# Reshaping a minibinder against a Cardinium methyltransferase

The starting design was a 69-residue minibinder that laid two helices across loops and helices of its target, methylated-DNA--[protein]-cysteine S-methyltransferase from Cardinium.

Target sequence: MKTISLKWVQTSSNAIDSLMIYYTYINTRMGRILLTASNDKLIGLHIEGQKHFPIIKDYWQHNPHIAVFTNTKIQLNDYFRLKSSYFNIDYRLNGTSFQKNIWQSLTRIPYGVVCTYKTFASLTAYPHAIRAVASAIGKNPLSILLPCHRVIRSDGSLGGYAAGTAVKKQLLTLEAQAIS

Starting design: MDERAIKKIKIMLKFLIEMIMELKEAVKKLKKKGSSDDNSDDIELYKILLKKLRKKIKKFIKELRKIKQ

Every structure and effect described here came from computational prediction rather than measurement.

Residues numbered above 100 belong to the target, and the rest to the binder. From the first helix, Phe15, Met19 and Leu23 covered a patch between Pro110 and Leu123. From the second, Tyr46 lay against Ile152, Gly156 and Leu158, Leu45 rested on Leu172, and Asp42 paired with Lys169. Each round changed the best design so far, called the template.

## Round 1: leucine 30 to valine, lysine 55 to proline

Here the two changes lowered predicted binding. Val30 still rested on Gly156, while Pro55 gave up a marginal contact with Ser180, and Glu22 lost its hydrogen bond to the Thr116 backbone. Proline may have disturbed the second helix, although neither change was tested alone.

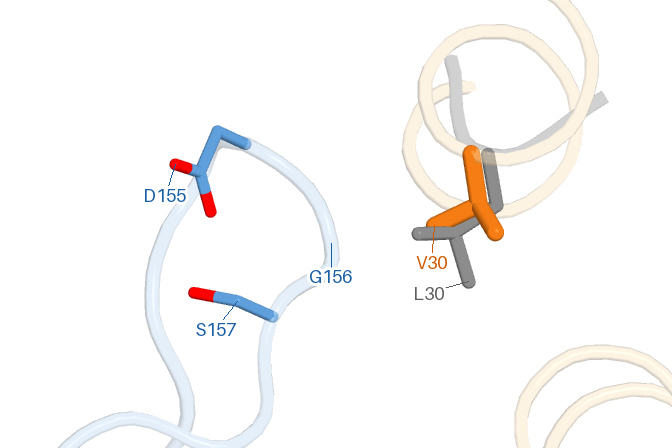
Leucine 30 to valine, with the old side chain gray, the new one orange, and target Asp155, Gly156 and Ser157 blue. Only one of the repeated predictions is pictured each time, with dashes for its possible hydrogen bonds; some don't hold up in repeat predictions, and the text doesn't count them.

## Round 2: leucine 30 to lysine

Against the target, the Lys30 variant was predicted to perform worse than the template. Lysine met Gly156 as leucine had, and Glu18 newly reached Thr119, so the contacts did not explain the decline.

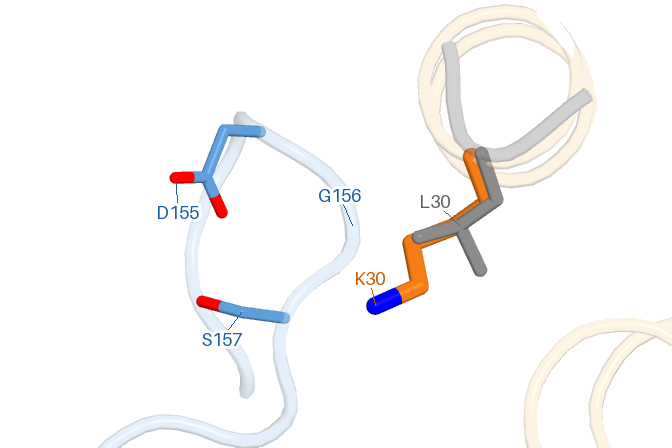
Leucine 30 to lysine, beside target Asp155, Gly156 and Ser157.

## Round 3: phenylalanine 15 to histidine, aspartate 38 to glutamate

Computation placed this pair below the template. Phe15 had spanned Pro110 and Leu123, whereas His15 kept only Leu123. Position 38 merely grazed Lys169 either way. The more polar ring perhaps suited the hydrophobic patch less well, but its effect was not isolated.

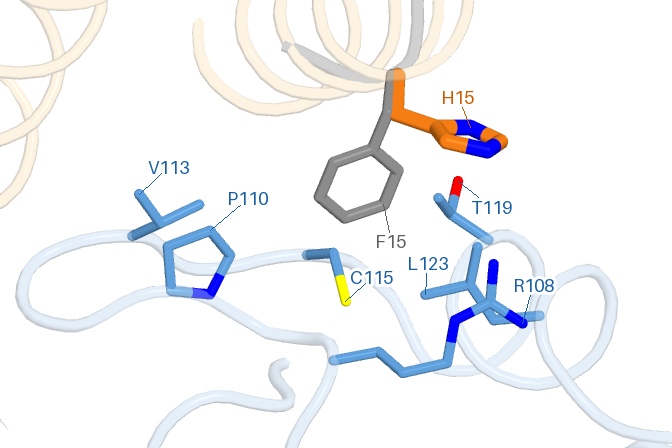
Phenylalanine 15 to histidine, near target Pro110 and Leu123.

## Round 4: isoleucine 48 to alanine

With alanine at 48, affinity was expected to increase, and this variant became the template. Isoleucine had pressed against Ala176, which alanine hardly reached. Meanwhile, Leu45 gained Thr173, and Lys52 added hydrogen bonds to the backbone of Glu175 and Gln177. Removing bulk probably let the second helix settle more favorably.

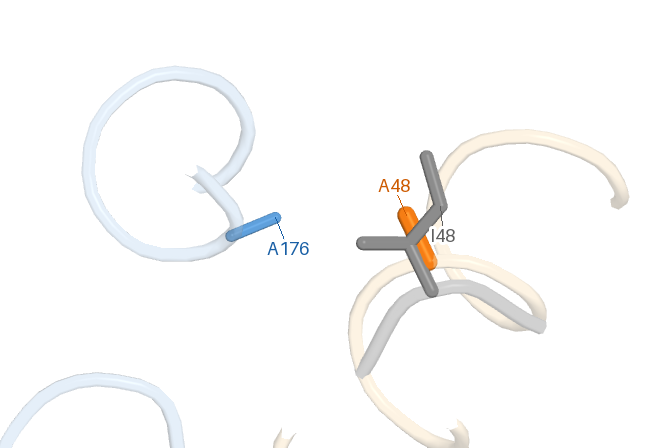
Isoleucine 48 to alanine, opposite target Ala176.

## Round 5: glutamate 22 to aspartate, leucine 49 to serine

Introduced into the template, these changes produced a predicted gain in binding, and both were kept. The shorter Asp22 retained hydrogen bonds to Thr116 and Thr119, but lost glutamate's packing and its bond to the Thr116 backbone. Leu49 had leaned on Gly112 and Ala176; Ser49 instead met Val113 and hydrogen-bonded to the Val114 backbone.

Elsewhere, Glu18 bonded to Ser122, and Asp38 and Asp41 engaged Lys169, while Phe15, Lys29 and Lys52 gave up contacts. A small hydroxyl group plausibly suited the loop's backbone, though the credit could not be divided between the changes.

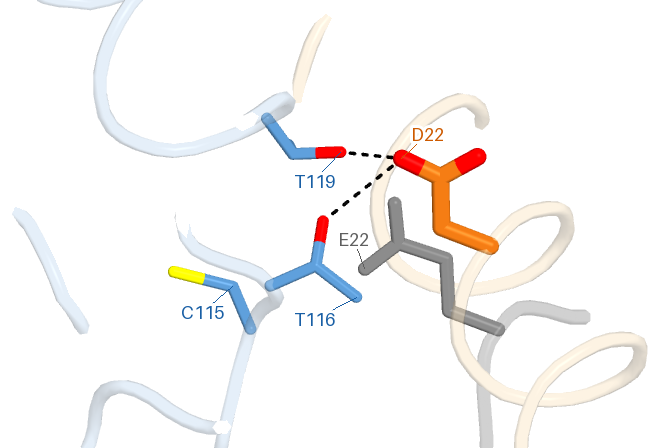
Glutamate 22 to aspartate, with target Cys115, Thr116 and Thr119.

## Round 6: lysine 56 to valine

Here valine kept modelled binding steady, and the template stayed. Both side chains lay on Pro110, suggesting that this contact needed no charge. Nearby gains and losses may have balanced: Leu16 reached Pro110, while Lys52 exchanged Gly112 and Glu175 for Val113.

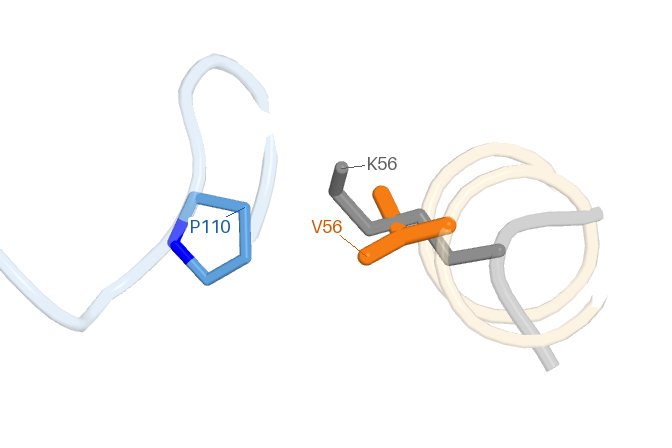
Lysine 56 to valine, beside target Pro110.

## Round 7: phenylalanine 15 to leucine, leucine 45 to tyrosine

The Leu15 and Tyr45 variant performed far worse than the template in the prediction. Position 15 kept Leu123. Tyr45 retained Leu172 and Thr173, adding contact with Lys169 and a hydrogen bond to Thr173. However, Asp41 lost Lys169, Glu18 lost Ser122, and Met19 lost Thr119. The larger ring may have made its contacts at the expense of the wider fit.

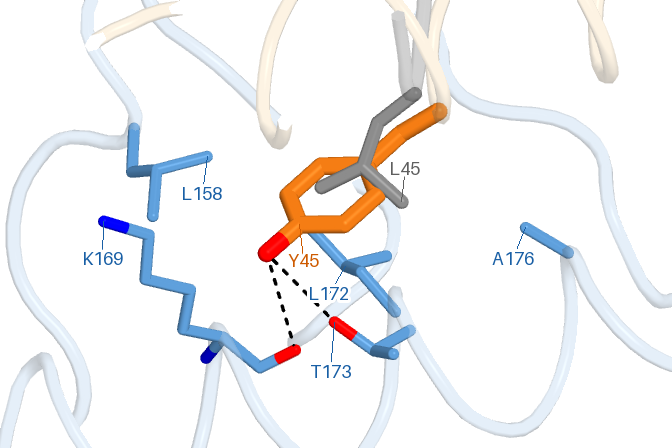
Leucine 45 to tyrosine, among target Lys169, Leu172 and Thr173.

## Round 8: methionine 19 to tryptophan, tyrosine 46 to aspartate

Modelling ranked this pair far below the template and could not place the binder reliably. Met19 had rested on Cys115 and Thr119. Tyr46 had nestled among Val114, Ile152, Gly156 and Leu158, hydrogen-bonding to the Gly156 backbone. Putting a short, charged group in that largely nonpolar site was a likely cost, though crowding by tryptophan could also have contributed.

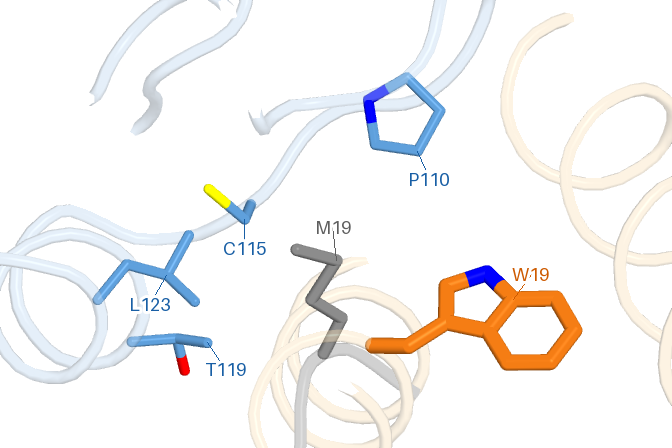
Methionine 19 to tryptophan, laid onto the earlier design's pose near target Cys115 and Thr119.

## Round 9: alanine 26 to valine, lysine 52 to asparagine

With these changes, affinity was expected to stay about the same, and neither was kept. Val26 settled on Ser154, which alanine had only brushed, but Lys29 and Lys33 lost Asp155. Lys52 had touched Gly112 and bonded to the backbone of Glu175 and Ala178; Asn52 bonded to the Gly112 backbone instead. The exchanges apparently evened out.

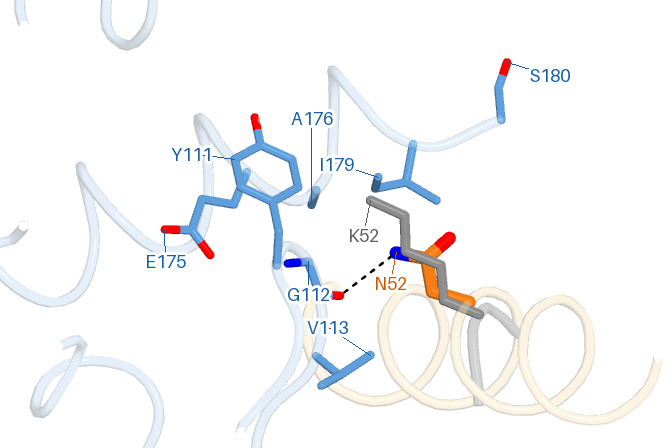
Lysine 52 to asparagine, near target Gly112 and Glu175.

## Round 10: phenylalanine 15 to leucine

Introduced alone, Leu15 produced no appreciable change in predicted binding and was not adopted. It touched Leu123 just as phenylalanine had, so the ring seemed dispensable. This pointed to Tyr45 as the likely source of the large loss in round 7.

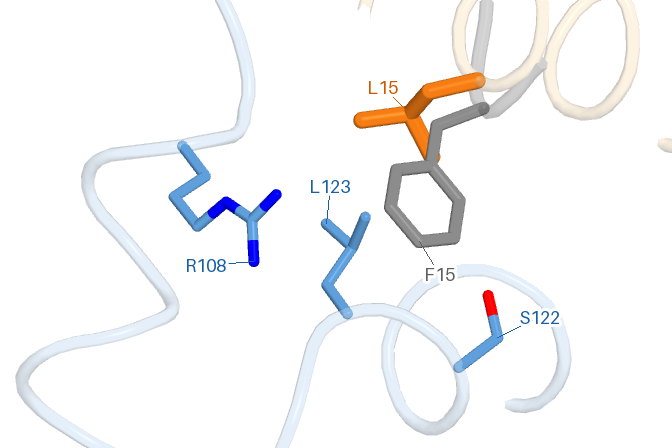
Phenylalanine 15 to leucine, with target Arg108, Ser122 and Leu123.

## Round 11: leucine 45 to phenylalanine, lysine 56 to serine

Here the pair sharply lowered computed binding. Phe45 kept Leu172 but lost Thr173, Ser56 let go of Pro110, and Tyr46 slipped off Leu158. Another ring at 45 may have disturbed the fit, although the shortened side chain at 56 could have shared the blame.

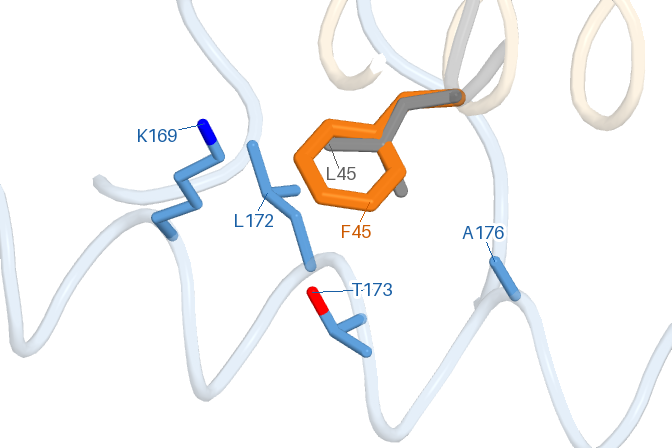
Leucine 45 to phenylalanine, facing target Leu172 and Thr173.

## Round 12: leucine 45 to tryptophan, lysine 52 to tyrosine

Against the target, this variant was predicted to fare much worse than the template. Trp45 kept Thr173 but left Leu172 for Lys169, which lost its contact with Asp41 and its salt bridge with Asp42. Tyr52 traded lysine's contacts for packing against Val113 and Ile179. Every aromatic residue tried at 45 had now accompanied a large loss, suggesting limited room there, though each came with a second change.

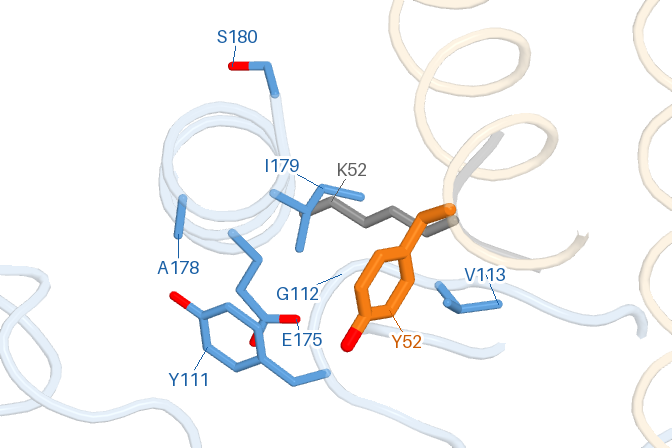
Lysine 52 to tyrosine, near target Val113, Glu175 and Ile179.

## Round 13: phenylalanine 15 to valine, lysine 52 to leucine

Computation placed the pair about level with the template, which stayed. Val15 held on to Leu123. Leu52 could not make lysine's hydrogen bonds, but kept Gly112 and added Val113 and Ile179. Nonpolar packing may have compensated for the missing bonds.

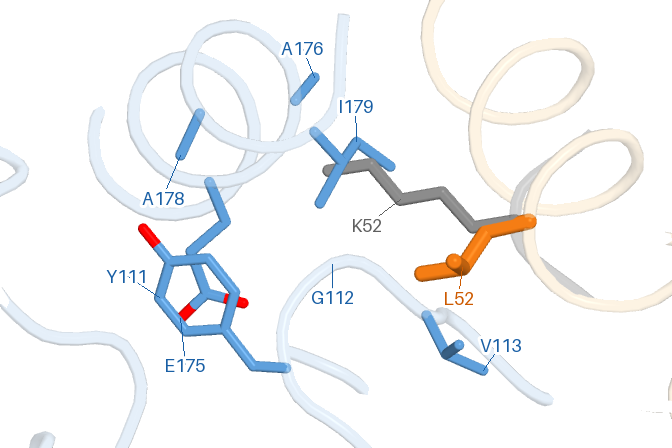
Lysine 52 to leucine, among target Gly112, Val113 and Ile179.

## Round 14: leucine 23 to methionine, lysine 56 to tyrosine

With Met23 and Tyr56, affinity was expected to rise, and both entered the template. The longer, flexible methionine kept Val114 and reached Ile152. Tyrosine kept Pro110, added Val113 and hydrogen-bonded to the Tyr111 backbone. Asp22 and Lys29 also gained bonds to the backbone of Thr116 and Ser154, respectively. Both new side chains appeared to cover more nonpolar surface, and either or both could have driven the gain.

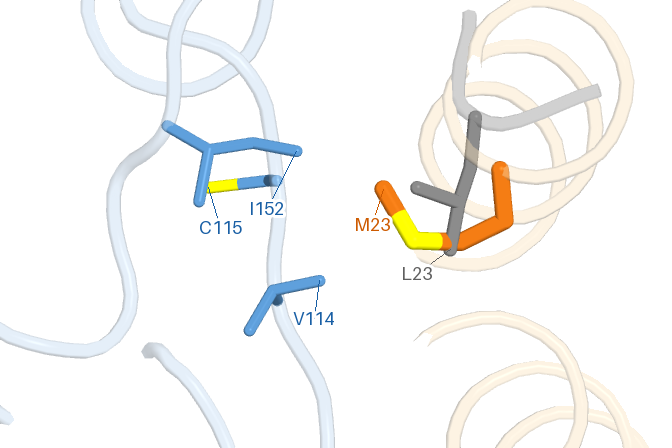
Leucine 23 to methionine, with target Val114, Cys115 and Ile152.

## Round 15: methionine 19 to tyrosine, aspartate 41 to glutamate

Introduced into the template, these changes produced a loss in predicted binding. Met19 had lain along Val113, Val114 and Cys115. Tyr19 added Thr119, Leu123 and a hydrogen bond to the Arg108 backbone, but lost Val114, as did Tyr46. Glu41 kept the salt bridge to Lys169 without aspartate's packing. Either change might have been responsible.

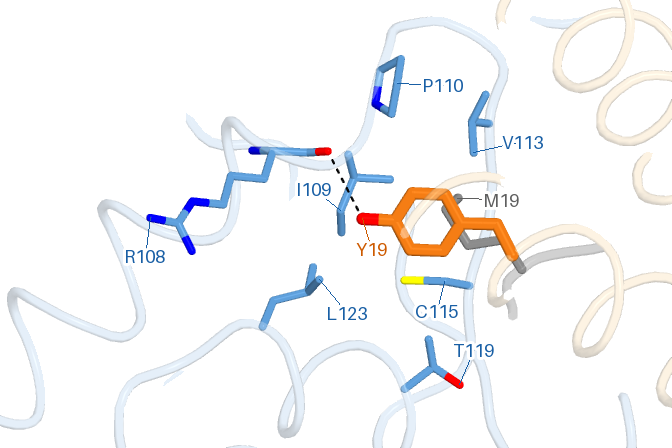
Methionine 19 to tyrosine, near target Arg108, Val113 and Cys115.

## Round 16: methionine 19 to tyrosine, isoleucine 20 to lysine

Here Tyr19 with Lys20 lowered modelled binding. Tyrosine again bonded to the Arg108 backbone, this time also touching Pro110, and both it and Tyr46 lost Val114. Position 20 had no lasting contact with the target before or after, so suspicion fell on the tyrosine, although lysine could have affected the binder's own fold.

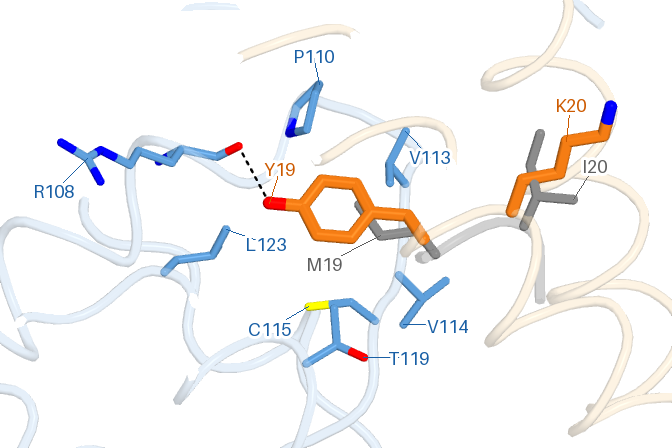
Methionine 19 to tyrosine and isoleucine 20 to lysine, with target Arg108, Pro110 and Val114.

## Round 17: isoleucine 11 to glutamate, methionine 19 to tyrosine

The Glu11 and Tyr19 variant was predicted to perform worse than the template. Position 11 only skimmed Arg108 in either form. Tyr19 once more gained the Arg108 backbone and lost Val114, though Tyr46 now kept its contacts. Declines with three different partners suggested that flexible methionine fitted this spot better than tyrosine, despite the ring's additional contacts.

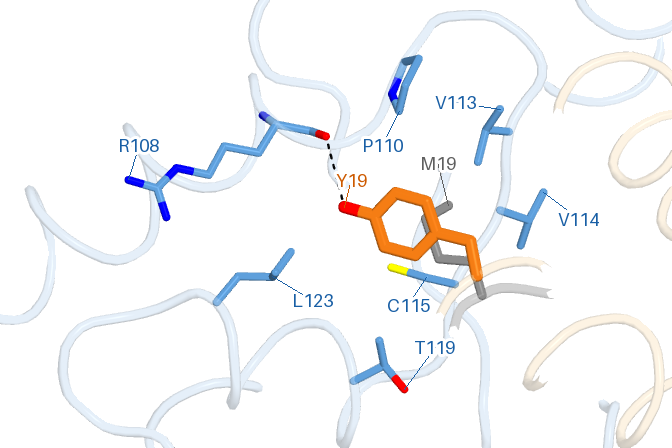
Methionine 19 to tyrosine, beside target Arg108, Val114 and Leu123.

## The final design

The best design came from round 14, and its predicted binding was far better than that of the starting design, with a confidently modelled interface. It carried glutamate 22 to aspartate, leucine 23 to methionine, isoleucine 48 to alanine, leucine 49 to serine and lysine 56 to tyrosine.

Final sequence: MDERAIKKIKIMLKFLIEMIMDMKEAVKKLKKKGSSDDNSDDIELYKASLKKLRKYIKKFIKELRKIKQ

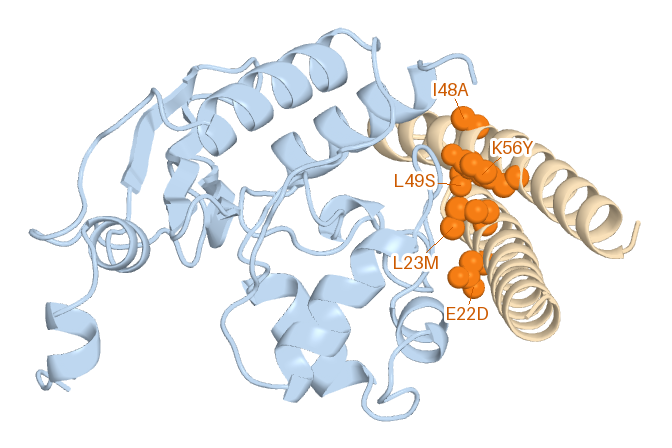
The final complex, with the target pale blue, the binder pale orange, and side chains that differ from the start as orange spheres.

## What this target wanted from a binder

The predictions favored a nonpolar center, with flexible methionines at 19 and 23 over the target's Val113 to Cys115 stretch. Tyrosines at 46 and 56 combined packing with hydrogen bonds to the backbone of Gly156 and Tyr111. Along the second helix, the preferred side chains were modest in size: leucine at 45, alanine at 48 opposite Ala176, and serine at 49 bonding to the Val114 backbone.

Around that center, the favored design set Asp22 against Thr116 and Thr119, and aspartates 38, 41 and 42 around Lys169. Of the retained changes, only Ala48 was tested alone; the others were supported as pairs. Position 15 tolerated smaller hydrophobic residues, and 52 accepted asparagine or leucine in paired changes.

The predictions disfavored aromatic rings at 45, tyrosine at 19 and lysine at 30. With less certainty about the individual cause, they also argued against histidine at 15, tryptophan at 19, aspartate at 46 and proline at 55. Overall, they favored side chains that fitted the available space, since extra contacts at one position often came with losses elsewhere.